# Reading mutations in a minibinder against TonB

The target is the energy transducer TonB from Burkholderiales.

Target sequence: MEEEGTVSLRFLVGADGKVIQSEVEKSSGFKRLDEAARAGLSKCAFKPATVDGKPEQGWASMKYTWRLE

Starting binder: GEPYGEIEVVFTDEDGNEYTAEVLIYPDRLEVYVRDEDGELRYEAEFPAEDSDDEEALAAALNAAFLHFGVAAAALN

This is the structural model for those sequences.
């Protein structure tokens, strides 16, 4: 991918740690980069949020930057 | 040689500490470096990759880093 830039994302993570929903909060200006970042990070599992020691769904936020060498 | 490119992911652990993961993408491997806000290296790993477009290897490498730091979905509701 030739388009370089930074995407701000958030992910709704279920109580099992898997991504339920993903959103682009701030576009890089390139839809292909935005989608690659969103789809790629959605494959990851995260530690679920806890409330009183019990796993619950919650939001994780990240910035993703792509650069060619 | 030189990497094809790099991905940088900025994330936060459950205590609010910010980290920057840098993934260097090579034809046969991924190198992962995670630094804290002060620039101190906190995590370093290498993962095999089939080619520079190995999306599964990339996801595995990022996931290992996220789990290492306990990158949690924050109860930010």
């Amino acid at each position: 991918m030739e388009e370089e830039g930074t995407v701000s994302l958030r992910f709704l993570v279920g109580a099992d740690g898997k991504v339920i929903q993903s959103e682009v909060e701030k576009s890089s200006g390139f839809k292909r980069l935005d989608e690659a970042a969103r789809a790629g990070l959605s494959k990851c599992a995260f530690k679920p949020a806890t409330v009183d020691g019990k796993p619950e769904q919650g939001w994780a936020s990240m910035k993703y930057t792509w650069r060619l060498e | 040689g030189e990497p094809y490119g790099e991905i940088e992911v900025v994330f936060t652990d459950e205590d609010g500490n910010e980290y920057t993961a840098e993934v260097l993408i090579y034809p046969d491997r991924l190198e992962v470096y995670v630094r804290d806000e002060d620039g101190e290296l906190r995590y370093e790993a290498e993962f095999p990759a089939e080619d520079s477009d190995d999306e599964e290897a990339l996801a595995a490498a990022l996931n290992a880093a996220f789990l290492h730091f306990g990158v949690a979905a924050a109860a930010l509701n």

However plausible they look, all structures and binding effects here are computed, not measured.

## 1. Val10Glu

Val10, in the binder's first strand, makes a backbone hydrogen bond with the target's Lys63. Could Val10Glu cost the binder some of its grip?

No, the predicted grip stays as before, and the starting binder remains the working design. Glutamate keeps the bond and rests against Lys63 without forming a salt bridge. Backbone pairing probably matters more here than the side chain.

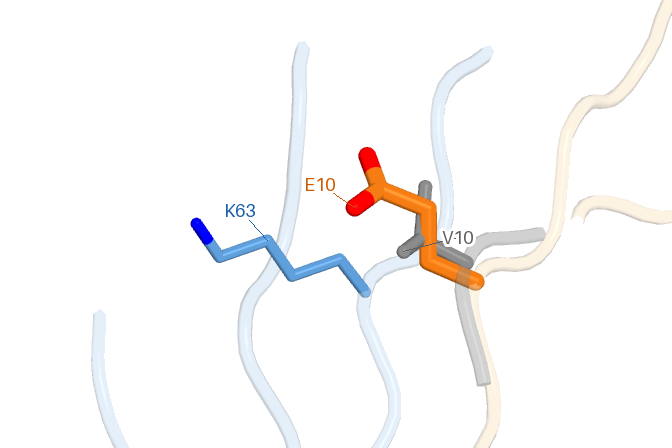
Val10Glu beside the target's Lys63, with the old side chain gray, the new one orange and target residues blue. These views use one predicted model apiece and draw its polar contacts as dashes; the text goes by what most predictions agree on, which may be fewer bonds.

## 2. Glu6Leu and Ile7Gln

On the same strand, Glu6 makes a backbone bond and a salt bridge with the target's Arg67, while Ile7 lies against its Tyr64 and Trp66. With Glu6Leu and Ile7Gln, is binding tightened or loosened?

Greatly loosened, by the look of the prediction. Leu6 gives up the salt bridge, and although Gln7 hydrogen-bonds to Tyr64, the binder's Pro3 and Tyr4 lose their packing. A polar amide may suit this aromatic patch poorly, but either mutation could be responsible.

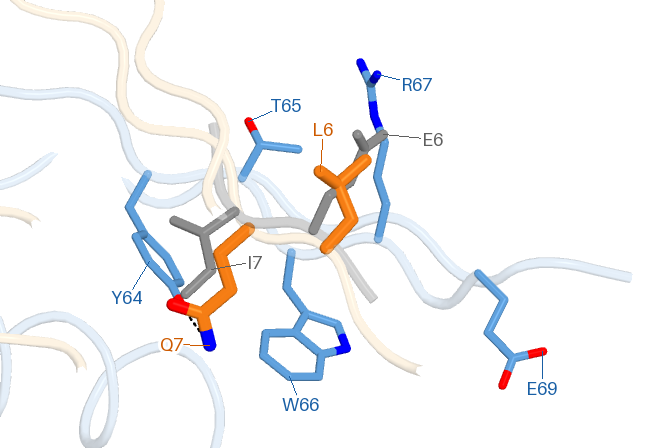
Glu6Leu and Ile7Gln near the target's Tyr64, Trp66, Arg67 and Glu69.

## 3. Glu6Arg and Phe66Tyr

The binder's Glu6 also sits near a like charge, the target's Glu69. Phe66, in the binder's helix, nestles among the target's Leu41, Cys44, Phe46 and Met62. Is Glu6Arg with Phe66Tyr a gain or a loss?

A predicted loss. Arg6 forms a salt bridge with Glu69, and Tyr66 keeps the same neighbors. Placing a hydroxyl in that greasy pocket may be costly, though this pair alone cannot establish it.

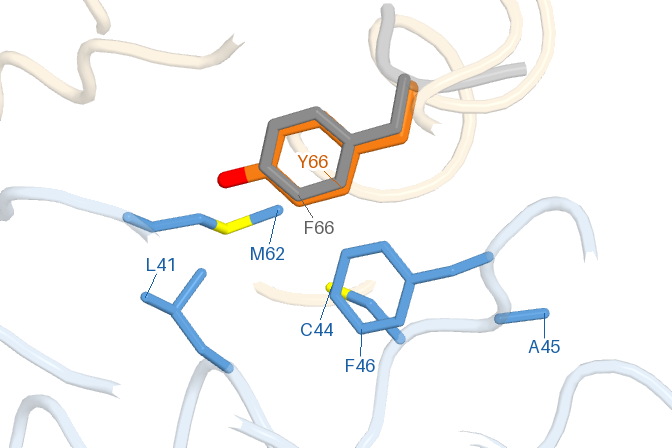
Phe66Tyr among the target's Leu41, Cys44, Phe46 and Met62.

## 4. Gly5Thr and Phe66Arg

The binder's Gly5, in the first strand, only grazes the target from Trp66 to Glu69, while its Phe66 occupies the hydrophobic pocket. Does the Gly5Thr, Phe66Arg mutant outperform the working design?

No, it is predicted to underperform badly, and no reliable bound arrangement emerges. Burying a charge is a likely cause, although threonine might also crowd the strand.

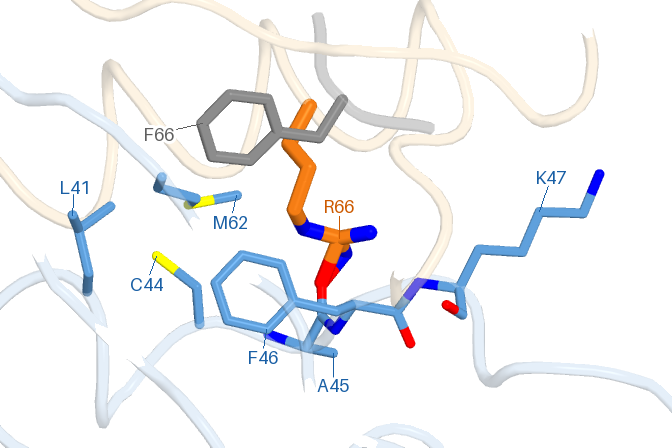
Phe66Arg with the target's Leu41, Cys44, Phe46 and Met62.

## 5. Glu6Arg and Ala74Ser

The binder's Glu6 lies between the target's Arg67 and Glu69, and Ala74, in the binder's tail loop, bonds to the backbone of the target's Trp59. Would a mutant with Glu6Arg and Ala74Ser bind better or worse?

Better, the prediction says, and it becomes the working design. Both backbone bonds survive. Arg6 bridges to Glu69, while the binder's Glu8 loses its bridge to Arg67. Turning repulsion from Glu69 into attraction plausibly helps, but serine's share is unknown.

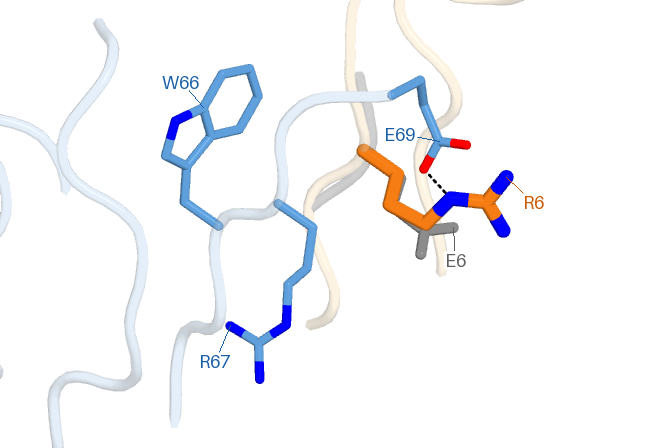
Glu6Arg near the target's Trp66, Arg67 and Glu69.

## 6. Pro3Arg and Arg6Tyr

Pro3, in the binder's opening loop, leans on the target's Glu69, the salt-bridge partner of the binder's Arg6. What is the expected effect of Pro3Arg with Arg6Tyr?

They are expected to diminish binding. Arg3 takes over the bridge, and Tyr6 lies against the target's Arg67. Perhaps a bridge from a loop is worth less, or proline's stiffness is missed.

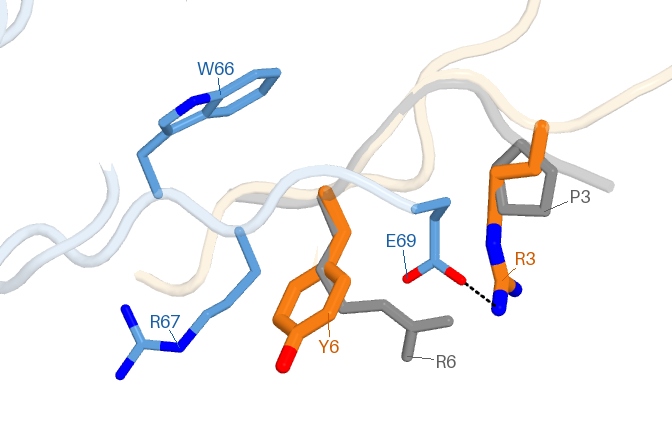
Pro3Arg and Arg6Tyr near the target's Trp66, Arg67 and Glu69.

## 7. Arg6Ser and Leu62Asp

The binder's Arg6 pairs with the target's Glu69, while Leu62, in the binder's helix, just brushes the target's Leu41 and Cys44. Could Arg6Ser and Leu62Asp cost some grip?

Yes, the predicted grip loosens sharply, leaving no dependable model of the complex. Serine cannot make a salt bridge, and aspartate brings charge to a hydrophobic edge. Either could contribute.

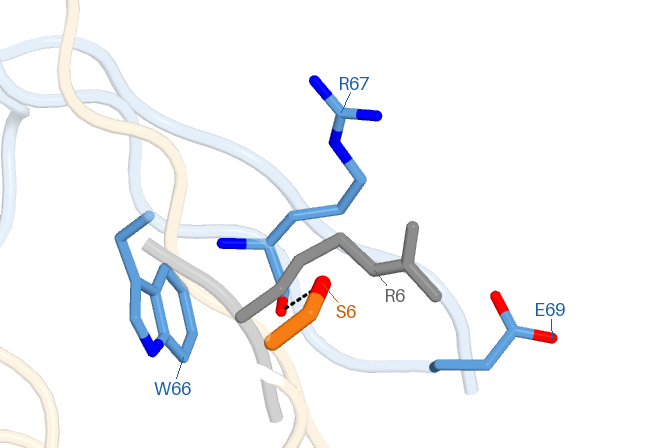
Arg6Ser near the target's Trp66, Arg67 and Glu69.

## 8. Glu14Val and Leu62Arg

Glu14, in a binder loop, forms a salt bridge with the target's Lys47, and the binder's Leu62 skims the pocket's edge. With Glu14Val and Leu62Arg, is binding tightened or loosened?

Much loosened in the prediction, again without a trustworthy placement. Both charges have now fared badly at position 62, hinting that leucine supports the binder's core. Each came with the removal of a salt bridge, however, so the cause stays open.

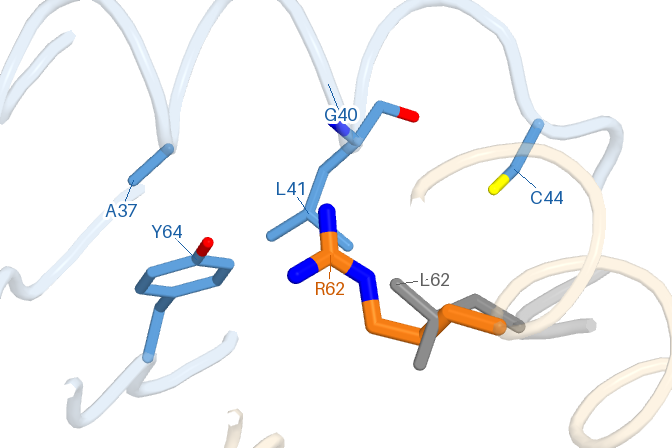
Leu62Arg, laid onto the earlier design's pose, near the target's Leu41, Cys44 and Tyr64.

## 9. Tyr4Phe and Leu76Phe

Tyr4, in the binder's first strand, covers the target's Trp66 and Leu68 and hydrogen-bonds to the backbones of its Met1 and Glu69. The binder's Leu76, in the tail, hardly reaches the target's Trp59. Are Tyr4Phe and Leu76Phe a gain or a loss?

The prediction is a wash, so neither is kept. Phe4 loses only the Met1 bond, and Phe76 finds no lasting contact. The tyrosine hydroxyl seems dispensable.

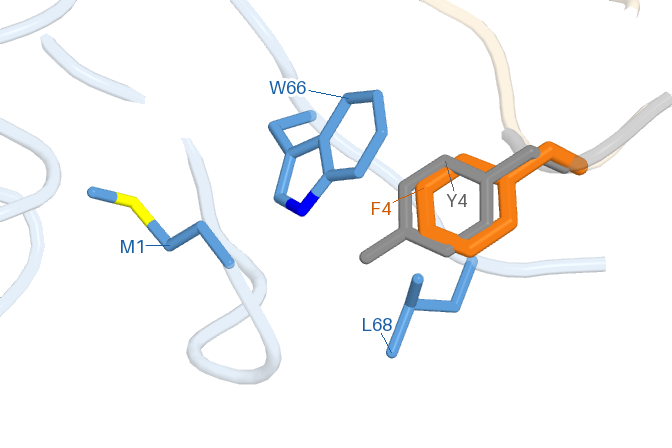
Tyr4Phe with the target's Met1, Trp66 and Leu68.

## 10. Ala73Val

Ala73, in the binder's tail, touches the target's Val13, Gly58 and Trp59 and bonds to the backbone of its Lys47. Does Ala73Val outperform the working design?

Yes, it is predicted to, and it becomes the new working design. Val73 contacts Val13, Ala49 and Gly58, and the binder's Val71 reaches the target's Met62. Both valines lack the earlier backbone bonds to Lys47, so fuller hydrophobic packing apparently outweighs that loss.

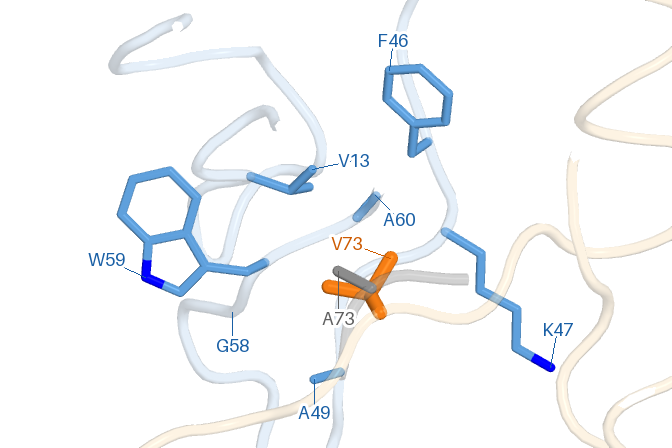
Ala73Val among the target's Val13, Lys47, Ala49, Gly58 and Trp59.

## 11. Ile25Phe

Ile25, in the binder's second strand, rests on the target's Trp66. Would an Ile25Phe mutant bind better or worse?

Far worse, by prediction. Phe25 still meets Trp66, but the binder's Tyr4 loses its contacts with the target's Met1, Trp66 and Leu68, and the binder's Arg6 comes close to the like-charged Arg67. The larger ring probably crowds this end of the interface.

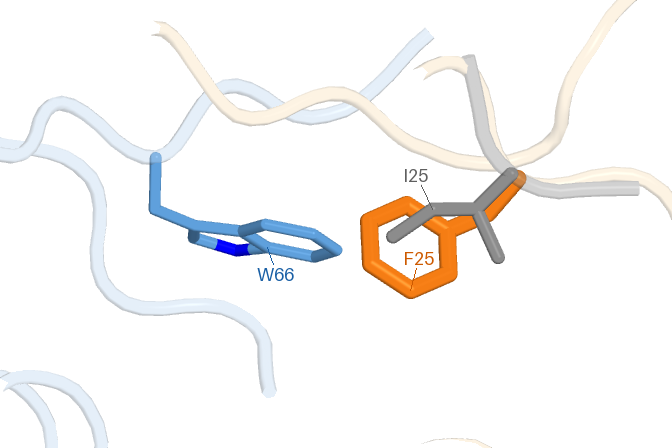
Ile25Phe against the target's Trp66.

## 12. Val10Glu

The binder's Val10 still pairs with the backbone of the target's Lys63. What is the expected effect of Val10Glu now that Arg6, Val73 and Ser74 are present?

It is expected to have essentially none, and valine stays. Glutamate again keeps the bond and lies along Lys63. An opposite charge nearby evidently does not guarantee a salt bridge.

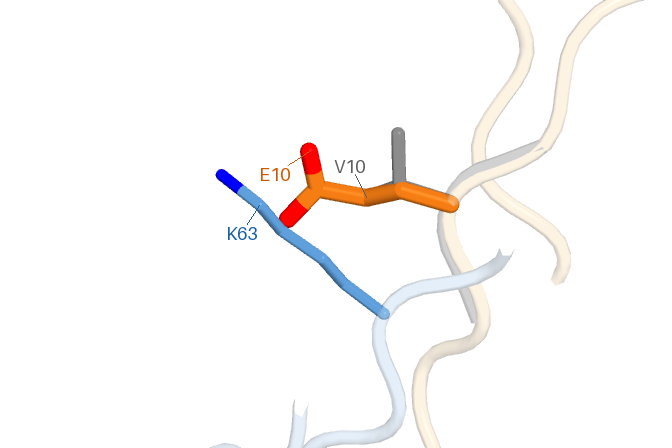
Val10Glu alongside the target's Lys63.

## 13. Gly5Leu and Glu56Asp

The binder's Gly5 makes scant contact near the target's Trp66, and Glu56, in the binder's helix, has no stable partner on the target. Could Gly5Leu and Glu56Asp cost some grip?

Yes, the predicted grip loosens greatly. Leu5 meets the target's Trp66 and Leu68, and Asp56 bridges to its Lys43, yet the binder's Pro3 and Tyr4 lose contacts. Together with the Gly5Thr mutant, this suggests little room at position 5, though neither mutation was tested alone.

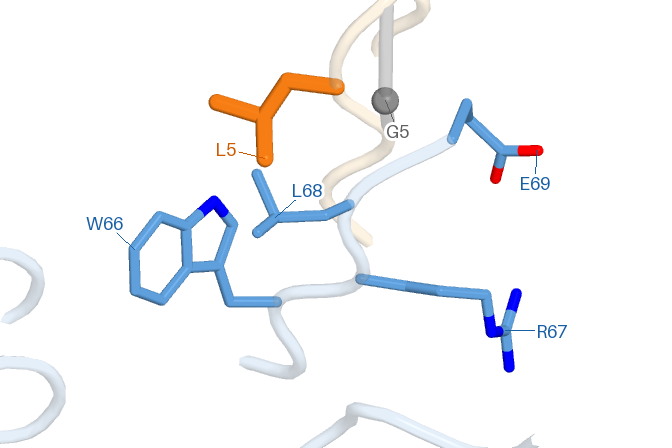
Gly5Leu near the target's Trp66, Arg67, Leu68 and Glu69.

## 14. Glu8Asp and Ala75Leu

Glu8, in the binder's first strand, pairs with the backbone of the target's Thr65. Ala75, in the tail, lightly touches the target's Ala49, Val51, Gln57 and Gly58. With Glu8Asp and Ala75Leu, is binding tightened or loosened?

Seemingly neither, as modelled, and both are set aside. Asp8 bridges to the target's Arg67, and Leu75 reaches its Ala49, Val51 and Glu56. Meanwhile the binder's Leu76 leaves the target's Trp59, so gains and losses may cancel.

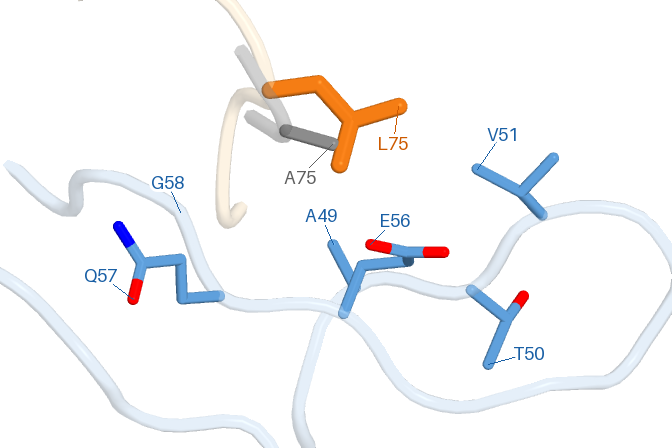
Ala75Leu near the target's Ala49, Val51 and Glu56.

## 15. Phe11Ile and Ala72Phe

Phe11, in the binder's first strand, lies on the target's Met62, while Ala72, in the tail, scarcely meets its Trp59 and Ala60. Are Phe11Ile and Ala72Phe a gain or a loss?

A large predicted loss. Ile11 and the binder's Val71 no longer hold Met62. Phe72 presses on the target's Lys47, whose bridge to the binder's Glu14 disappears. A gap at one site and crowding at the other are both plausible causes.

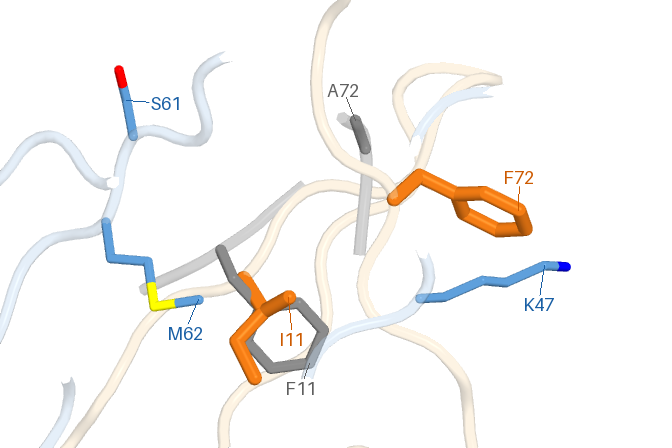
Phe11Ile and Ala72Phe near the target's Lys47, Ser61 and Met62.

## 16. Ile7Val and Ala75Leu

The binder's Ile7 sits against the target's Tyr64 and Trp66, and its Ala75 skims the target's Ala49 and Val51. Does Ile7Val with Ala75Leu outperform the working design?

No, they are predicted to perform alike, so nothing changes. Val7 keeps both aromatic partners, and Leu75 settles on Ala49 and Val51. The binder's Tyr4 loses its side-chain contacts here too, so that loss alone may not explain the earlier declines.

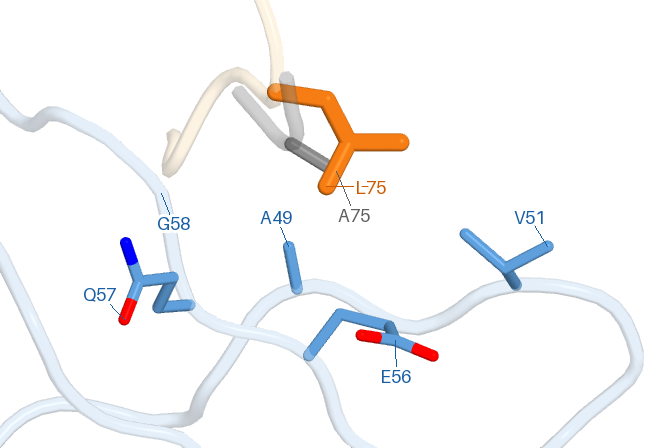
Ala75Leu with the target's Ala49, Val51, Gln57 and Gly58.

## 17. Leu67Tyr and Val73Glu

Leu67, in the binder's helix, contacts the target's Phe46, and the binder's Val73 sits among the target's Val13, Ala49 and Gly58. Would Leu67Tyr with Val73Glu bind better or worse?

Worse, according to the prediction. Neither new residue holds a steady contact, and the binder's Ser74 and Leu76 let go of the target's Trp59. Glutamate probably suits the nonpolar patch poorly, though tyrosine may share the blame.

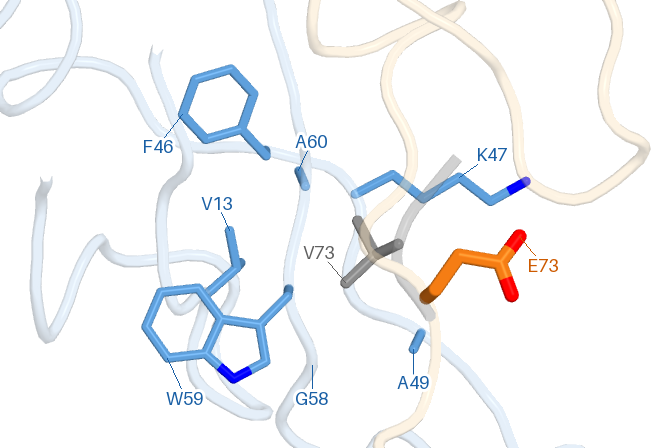
Val73Glu near the target's Val13, Ala49, Gly58 and Trp59.

## 18. Phe66Tyr

The binder's Phe66 remains among the target's Leu41, Cys44, Phe46 and Met62. What is the expected effect of Phe66Tyr by itself?

It is expected to diminish binding severely. The ring keeps its neighbors, but the binder's Glu14 loses the target's Lys47, and its Tyr4 loses Met1. The only chemical change is a hydroxyl, which the pocket presumably lacks the room or polarity to accept. That probably explains the third mutant as well.

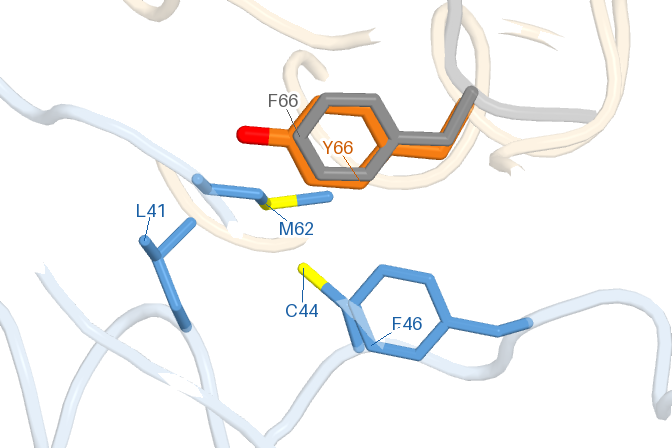
Phe66Tyr surrounded by the target's Leu41, Cys44, Phe46 and Met62.

## 19. Ala75Leu

The binder's Ala75 makes only glancing contact around the target's Ala49 and Val51. Could Ala75Leu alone cost some grip?

No, the predicted grip stays as before, and alanine is retained. Leucine lies on both residues, as it did in the paired mutants. The site may be too exposed for extra packing to matter.

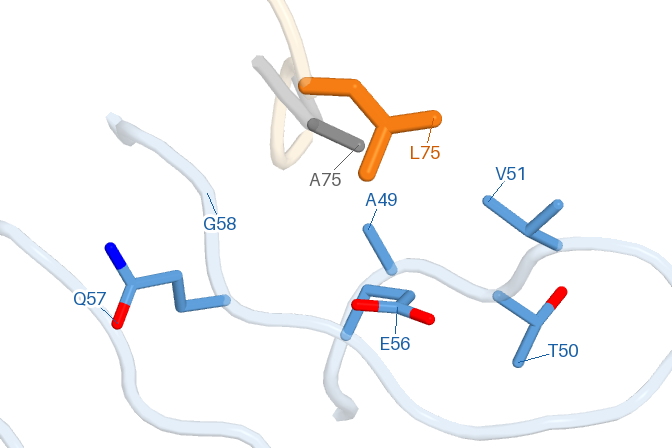
Ala75Leu beside the target's Ala49 and Val51.

## What this target wants

The best design is the tenth mutant, carrying Glu6Arg, Ala73Val and Ala74Ser. It has a confidently modelled interface and is predicted to bind better than the start.

Final binder: GEPYGRIEVVFTDEDGNEYTAEVLIYPDRLEVYVRDEDGELRYEAEFPAEDSDDEEALAAALNAAFLHFGVAVSALN

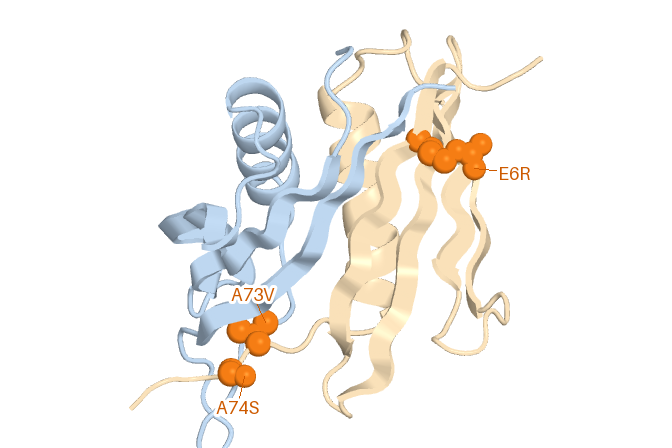
The final complex, with the target pale blue, the binder pale orange and side chains that differ from the start as orange spheres.

The predictions favor a binder strand that pairs, through positions 4, 6, 8 and 10, with the backbone of the target's Glu69, Arg67, Thr65 and Lys63. Along that strand they favor an aromatic ring at 4, glycine at 5, arginine at 6, isoleucine or valine at 7 and phenylalanine at 11, although these preferences rest on paired mutations. Position 10 accepts valine or glutamate.

In the binder's helix, they favor phenylalanine at 66 for the hydrophobic pocket and, less certainly, leucines at 62 and 67. In the tail, valine at 73 suits the patch around the target's Val13, while leucine at 75 offers no advantage. The binder's Glu14 and Glu55 retain salt bridges to the target's Lys47 and Lys43.

The clearest things to avoid are a hydroxyl on the binder's Phe66 and a phenylalanine in place of its Ile25. Charge at 62, 66 or 73 and bulk at 5 or 72 are also suspect. On this target, the predictions appear to reward a snug fit more than added contacts.